Biochemist: The target is a DinB-like domain-containing protein from Dictyobacter, possibly just one domain of it: MAITSSLELMTPWRLLRSLRKTPYILQTLLRQVTSSQAQQAPHDAHEWSIIEVLCHLRDYEEIFFRRALLIITEECPHIPIPESNEELARKGEYKQQNITTVLDSLFTTRQAFLQTLNDLNEDQWMREGIHSEQFPITLKEAVLQVIIHDIDHIEQITQLLHEQDRRSNLA

The starting design is a 74-residue minibinder: SGYRFLIHLIIFDEDYDDDEEVLEELVDVLLNMDPDLDGEEVPKAFMEELDDVDEEDVEELVERYNYLESFYGR

Computed backbone of the complex, before any changes:
Amino acid sequence: MAITSSLELMTPWRLLRSLRKTPYILQTLLRQVTSSQAQQAPHDAHEWSIIEVLCHLRDYEEIFFRRALLIITEECPHIPIPESNEELARKGEYKQQNITTVLDSLFTTRQAFLQTLNDLNEDQWMREGIHSEQFPITLKEAVLQVIIHDIDHIEQITQLLHEQDRRSNLA
Amino acid sequence: SGYRFLIHLIIFDEDYDDDEEVLEELVDVLLNMDPDLDGEEVPKAFMEELDDVDEEDVEELVERYNYLESFYGR
Repeated sequence: MAITSSLELMTPWRLLRSLRKTPYILQTLLRQVTSSQAQQAPHDAHEWSIIEVLCHLRDYEEIFFRRALLIITEECPHIPIPESNEELARKGEYKQQNITTVLDSLFTTRQAFLQTLNDLNEDQWMREGIHSEQFPITLKEAVLQVIIHDIDHIEQITQLLHEQDRRSNLA
Repeated sequence: SGYRFLIHLIIFDEDYDDDEEVLEELVDVLLNMDPDLDGEEVPKAFMEELDDVDEEDVEELVERYNYLESFYGR
């Protein structure tokens, strides 16, 4: 097994490949998950259910895509600060959403995102924006943030699936 | 968590990115992995179970993990 270096993972080709993989991993993890199972409240009432995590991924996919488009189309833009996670969840009624509808929306946006990125040259990948009014980021870094965000929530979903399986076996 | 290191391997180091059967097998490993493994111990313990992994590979994985964690925290 060859381990990809930190420098190599930031090439456009590898970033695009990673962006293609995360939706497929999510689809595979969730293939047998029903809408009722996705809506099931976790043991810790302060944690999100599977459907709430997926709605968050859907909303942030749109936010990340708009951020990338801003960097592509404007000269060093100020990237807007999104609404809080709590406000997005309240407005979107995350707890009651349907897993198929949410995944379809997420993957449709990812496909548009990938199509946009696929045609870019190296100069465009090096374009910058001002993140959270604090520091510059390149488009490469903005895309890496999407991948890391996916990884965080794939981990979270995996943990929730394990929790549900353990509780089912003990019942 | 140990899941995070395995997810990193699947995403960044895969030799199998276009093969759905292989990705499904790797996801099955993810679902059966011990959730209680220490995140910093996972690269070494996990890689030691793979026959063709050496210490240089483990060091590279840890270096990359630390880079990505520092970047995400920026």

How does it sit on the target?

Structural biologist: The structures and effects we discuss come from a computational model, so they are plausible predictions that no experiment has checked. The binder's first helix sets Ile7, Ile11 and Phe12 around target Ile151, while its Arg4 forms salt bridges with target Asp152 and Glu155. The second helix lays Val27 against target Ile25, Thr28 and Leu29. The fourth reaches the target's N-terminal region and its Leu144 and Ile148.

Biochemist: Call the best design so far the template. What do the substitutions L23P and L30T do to it?

Structural biologist: They are expected to reduce affinity greatly. In the second helix, Leu23 rests on target Tyr24 and Leu30 on target Thr158; afterward, the binder cannot be placed reliably. Proline may disrupt the helix, and threonine offers less hydrophobic surface, but their effects cannot be separated.

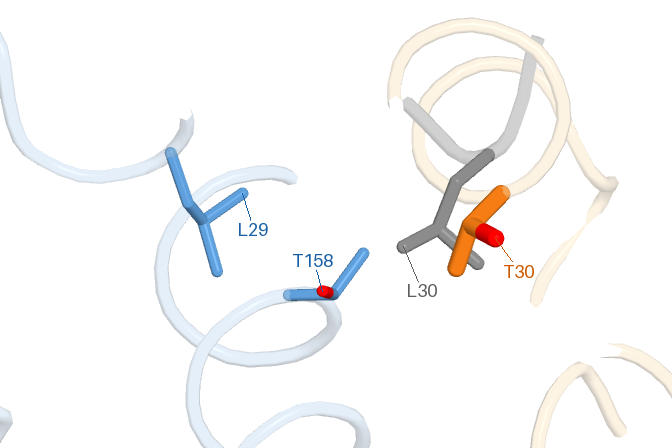
L30T near target Leu29 and Thr158, with the old side chain gray, the new one orange and target residues blue. Each close-up shows one of several predicted models, with close polar atoms joined by dashes; only those that persist from model to model count as bonds in the text.

Biochemist: What about E24A with D52T?

Structural biologist: Predicted affinity is about unchanged, so the template stays. Binder Glu24 gives up a hydrogen bond to target Tyr24 and a salt bridge to target Arg31, suggesting that these are dispensable. Loop position 52 only grazes target Met1 either way.

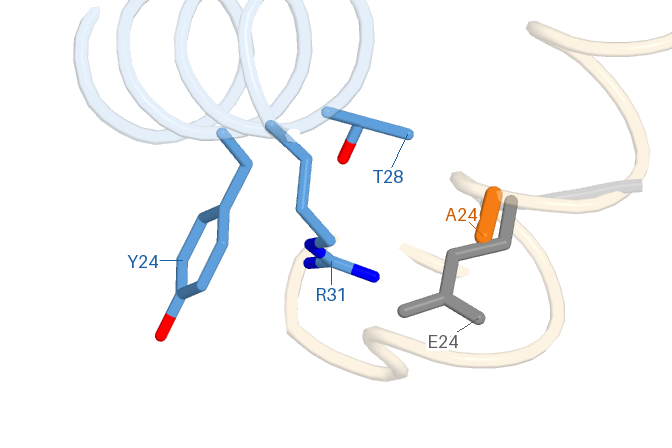
E24A beside target Tyr24, Thr28 and Arg31.

Biochemist: And D13P with Y72K?

Structural biologist: That candidate is expected to reduce affinity. Binder Asp13 hydrogen-bonds to target Thr4, and binder Tyr72 leans on target Ile148; with both replaced, no dependable binding arrangement emerges. Proline might constrain the loop, or lysine's charge might suit its hydrophobic neighbor poorly.

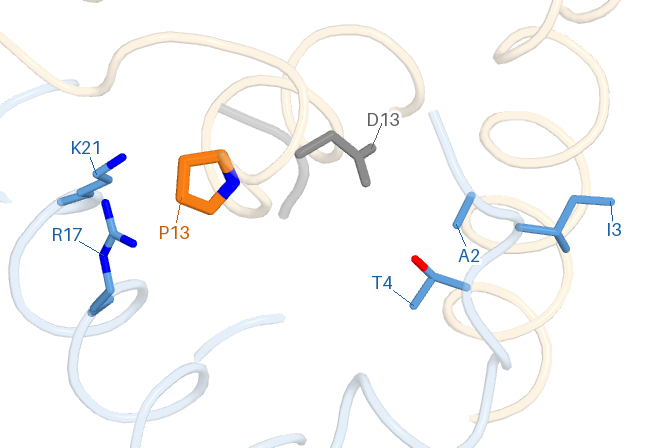
D13P with target Ile3, Thr4, Arg17 and Lys21.

Biochemist: How does D57L fare?

Structural biologist: Reduced affinity is expected. Asp57, in the fourth helix, touches target Ile3, whereas leucine finds no lasting partner. The binder shifts and its Arg4 loses the salt bridge to target Glu155, which may contribute.

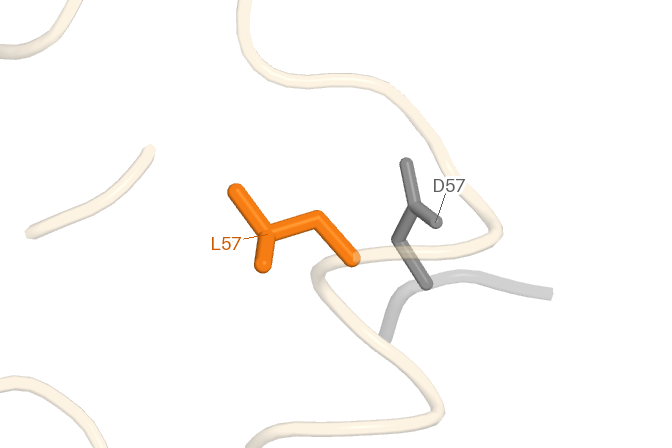
D57L, with the old binder laid onto the new pose.

Biochemist: What does F71I do?

Structural biologist: It is expected to leave affinity much the same, and is not kept. Binder Phe71 lies against target Glu141, Leu144 and Gln145, which the smaller isoleucine no longer holds. Binder Phe12 picks up target Leu144 and Ile148, perhaps compensating.

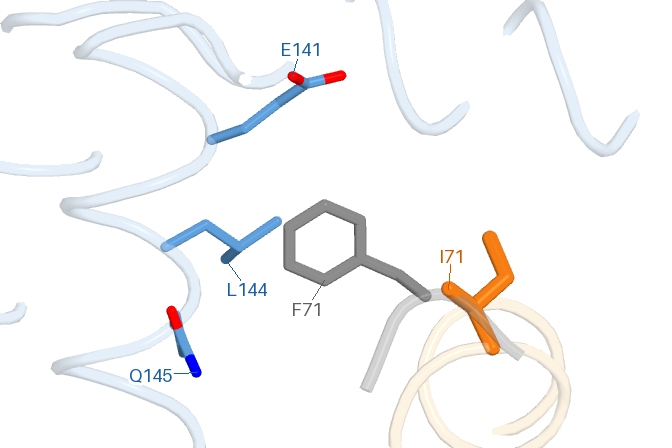
F71I beside target Glu141, Leu144 and Gln145.

Biochemist: And I11V together with E14D?

Structural biologist: This pair is expected to enhance affinity, and both enter the template. Binder Val11 gives up target Ile25 but stays against Ser18, Thr22 and Ile151, adding backbone hydrogen bonds with Ser18 and Lys21. In the binder's loop, Glu14 only skims the target, whereas the shorter Asp14 forms a salt bridge with target Arg14, hydrogen-bonds with Thr4 and Arg17, and touches Trp13. The shorter side chains may let this segment settle better, though neither can take sole credit.

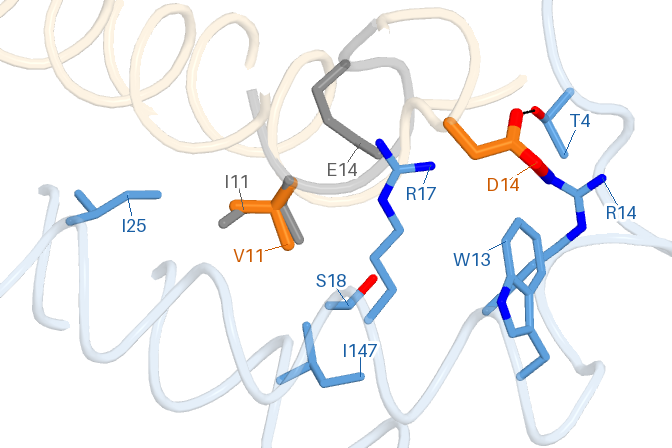
I11V and E14D among target Thr4, Trp13, Arg14, Arg17, Ser18 and Ile25.

Biochemist: What happens with D15N?

Structural biologist: Little change in affinity is expected, so Asp15 stays. Either loop residue hydrogen-bonds to the backbone of target Ala2, which suggests that the charge is unnecessary there.

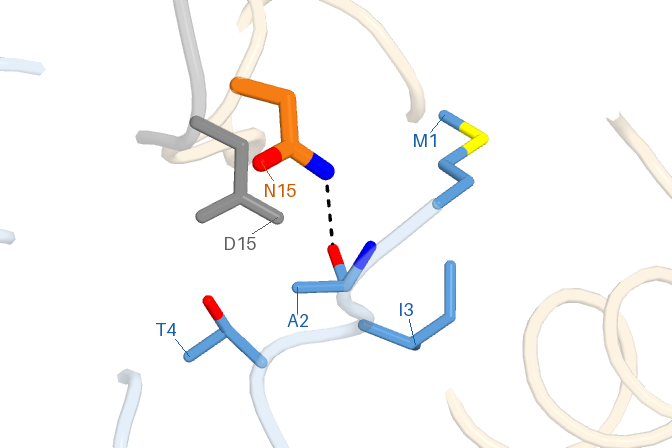
D15N near target Met1, Ala2, Ile3 and Thr4.

Biochemist: And V27I?

Structural biologist: It is expected to reduce affinity. Both side chains meet target Ile25, Thr28 and Leu29, so the local contacts offer no explanation. Farther off, the binder's loop trades backbone hydrogen bonds with target Arg17 for a salt bridge, but that also happens with D15N.

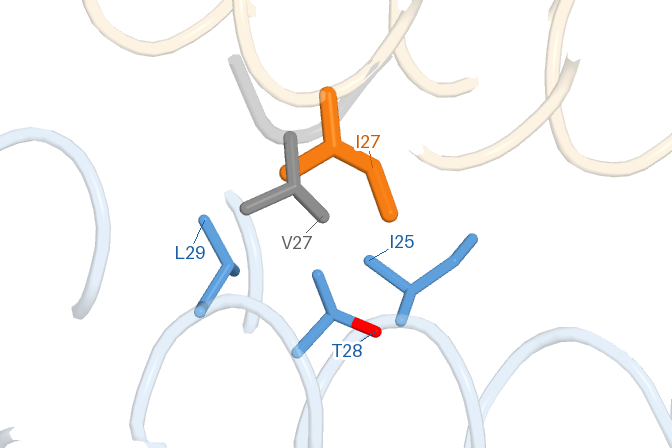
V27I against target Ile25, Thr28 and Leu29.

Biochemist: What about V11I with R64Q?

Structural biologist: Together they are expected to reduce affinity. The restored Ile11 touches target Ile147 and Ile151 but loses valine's hold on Ser18, Lys21 and Thr22. In the fourth helix, Gln64 drops arginine's contacts with target Thr4 and Leu9, and the binder shifts. Extra bulk at position 11 could be responsible, though this pair cannot establish it.

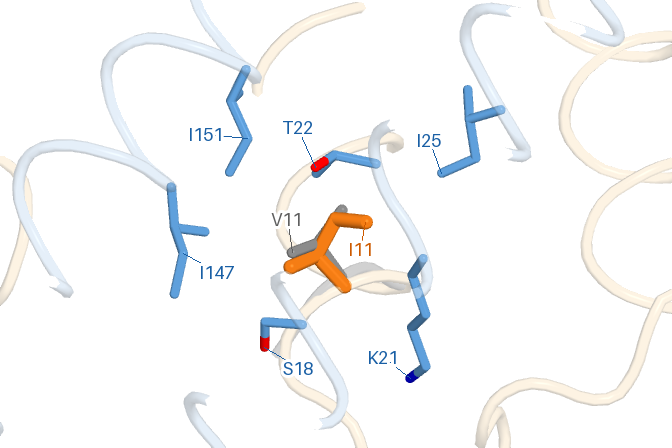
V11I among target Ser18, Lys21, Thr22, Ile147 and Ile151.

Biochemist: And V11A alone?

Structural biologist: A large reduction in affinity is expected. Alanine keeps a backbone hydrogen bond with target Ser18 and still touches Ile151, but no longer nestles against Ser18 and Thr22. It is probably too small for the space valine fills.

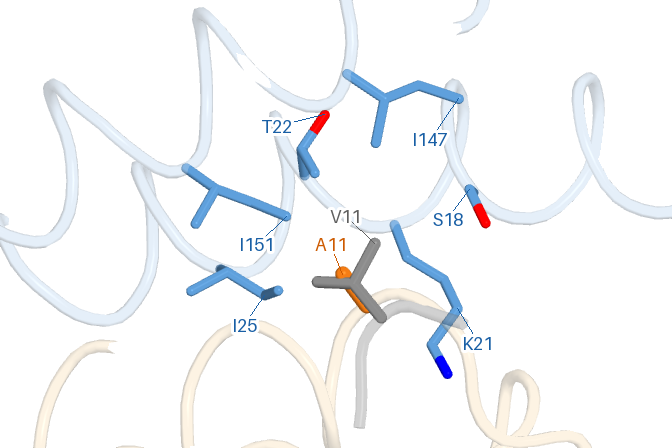
V11A among target Ser18, Thr22 and Ile151.

Biochemist: How does D13F turn out?

Structural biologist: It is expected to enhance affinity and joins the template. This loop position leaves target Met1, keeps its backbone hydrogen bond with Lys21 and adds one with Arg17. Binder Ile10 also regains target Ile25. The ring has no clear packing partner on the target, so the benefit may come indirectly, through the loop's shape.

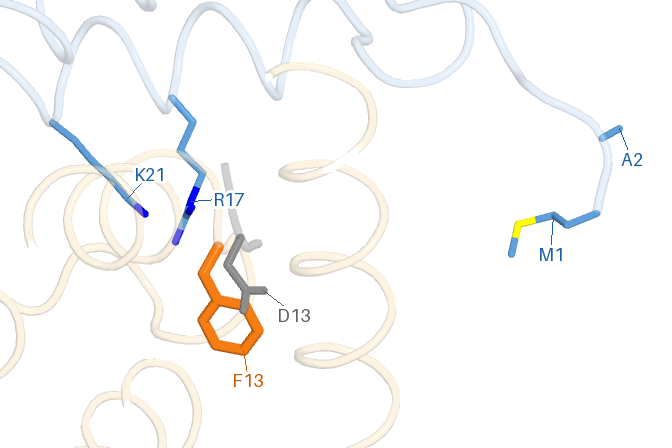
D13F near target Met1, Ala2, Arg17 and Lys21.

Biochemist: What of L6F, E20P and R64Q together?

Structural biologist: Enhanced affinity is expected, and all three are carried forward. Binder position 6 has no persistent target contact before or after, and Pro20 only brushes target Tyr24, where glutamate sits more closely. Gln64 exchanges target Leu9 for Ser6 and Met10 and removes a positive charge near target Arg14. Relieving that repulsion may help, but R64Q also appears in the unfavorable pair with V11I, so its own contribution is uncertain.

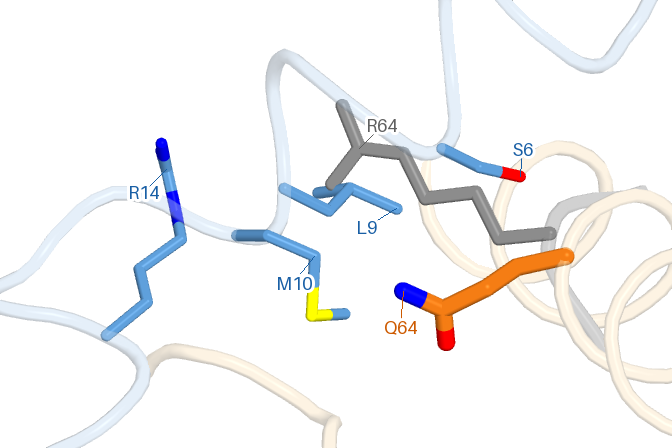
R64Q with target Ser6, Leu9, Met10 and Arg14.

Biochemist: And V11L, F13Y and V27Y?

Structural biologist: This candidate is expected to reduce affinity sharply. Binder Leu11 lies against target Lys21 and Ile25 instead of Ser18 and Thr22, while neighboring Phe12 loses target Leu144 and Ile151. Binder Tyr27 loses target Leu29, and Tyr13 keeps the backbone bond with target Lys21. Larger residues at 11 and 27 may fit poorly, although neither is isolated here.

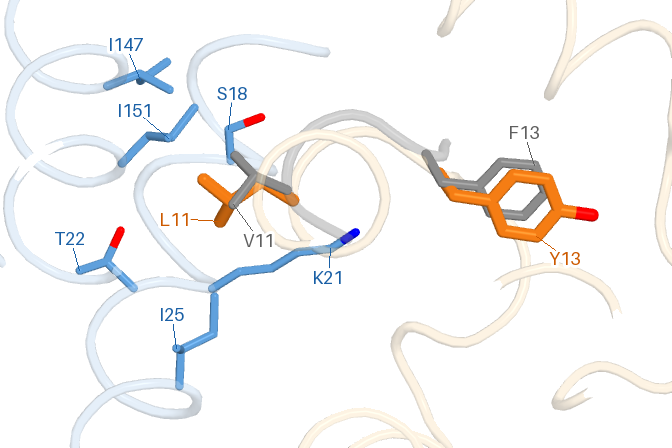
V11L and F13Y near target Ser18, Lys21, Thr22, Ile25 and Ile151.

Biochemist: What do I7L, F12Y and E24M give?

Structural biologist: Expected affinity falls steeply. Binder positions 7 and 24 keep their partners, but position 12 changes surroundings. Phenylalanine sits among target Met10, Leu144, Ile147, Ile148 and Ile151; tyrosine leaves Met10, Ile148 and Ile151, moves toward Arg14, Leu15 and Ser18, and hydrogen-bonds to the backbone of Leu9. Binder Asp14 also loses its salt bridge with target Arg14. Satisfying the hydroxyl may pull the ring from its hydrophobic seat.

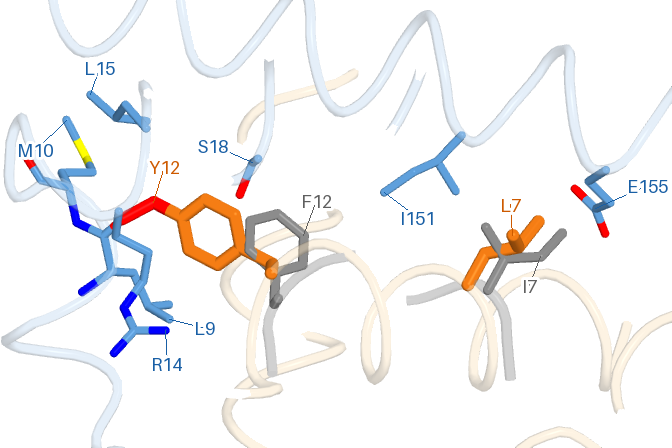
F12Y and I7L with target Leu9, Met10, Arg14, Ser18, Ile151 and Glu155.

Biochemist: And F12V, Y16E and L68F?

Structural biologist: They are expected to reduce affinity greatly. Binder Val12 loses the ring's hydrophobic contacts, merely grazing target Arg14, Arg17 and Ser18, and the binder shifts. In the loop, Glu16 lacks tyrosine's contact with target Lys21. Binder Phe68 sits closer to target Leu144, apparently without making up for those losses.

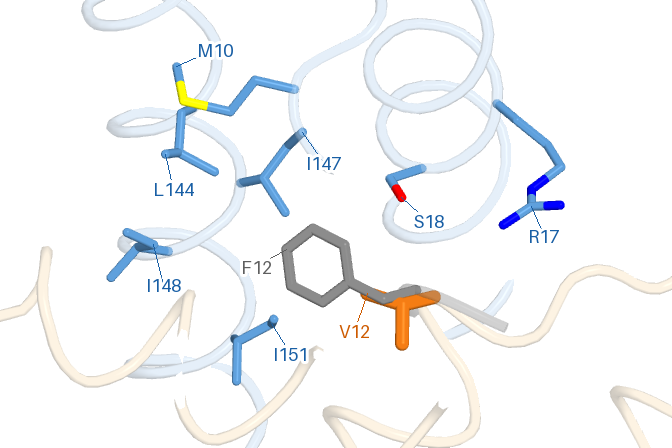
F12V with target Met10, Ser18, Leu144, Ile147, Ile148 and Ile151.

Biochemist: How about V22I with E25K?

Structural biologist: Affinity is expected to hold roughly steady, and the template stands. Neither second-helix position engages the target consistently before or after, which may explain why even a charge reversal matters little.

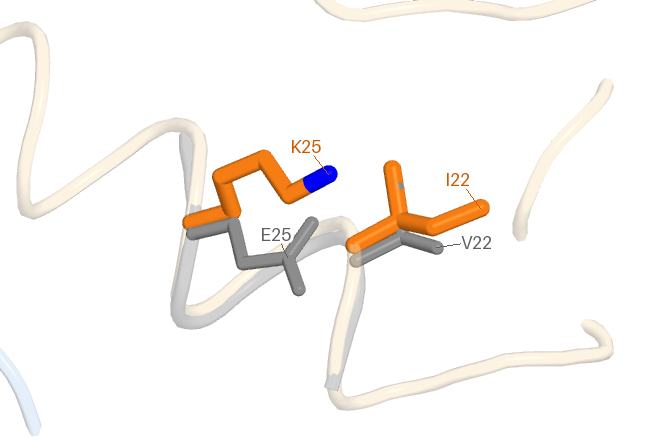
V22I and E25K on the binder.

Biochemist: Which design comes out best overall?

Structural biologist: The one carrying L6F, I11V, D13F, E14D, E20P and R64Q. Its interface is confidently modelled, and its predicted affinity is far above that of the start: SGYRFFIHLIVFFDDYDDDPEVLEELVDVLLNMDPDLDGEEVPKAFMEELDDVDEEDVEELVEQYNYLESFYGR

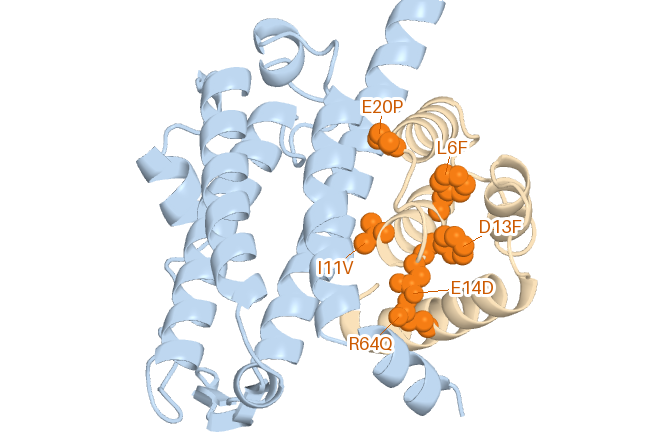
The final complex, with the target pale blue, the binder pale orange and side chains that differ from the start as orange spheres.

Biochemist: So what does this target want from a binder?

Structural biologist: The predictions favor a closely fitted hydrophobic center, with binder Ile7, Val11 and Phe12 around target Ile151. Position 11 seems to need a small branched side chain: alanine fares much worse, and isoleucine and leucine appear in poorer combinations. At 12 they favor a nonpolar aromatic ring over tyrosine or valine, though that evidence comes from combined substitutions. At 27, facing target Ile25, Thr28 and Leu29, they prefer valine even to isoleucine.

Around that center, the favored design pairs opposite charges: binder Arg4 with target Asp152 and Glu155, and binder Asp14 with target Arg14, while neutral Gln64 replaces a nearby positive charge. Phenylalanine is preferred to aspartate at binder position 13. The predictions discourage leucine at 57 and the combinations that put proline at 13 or 23, while positions 15, 22, 25 and 71 appear tolerant of the substitutions tried.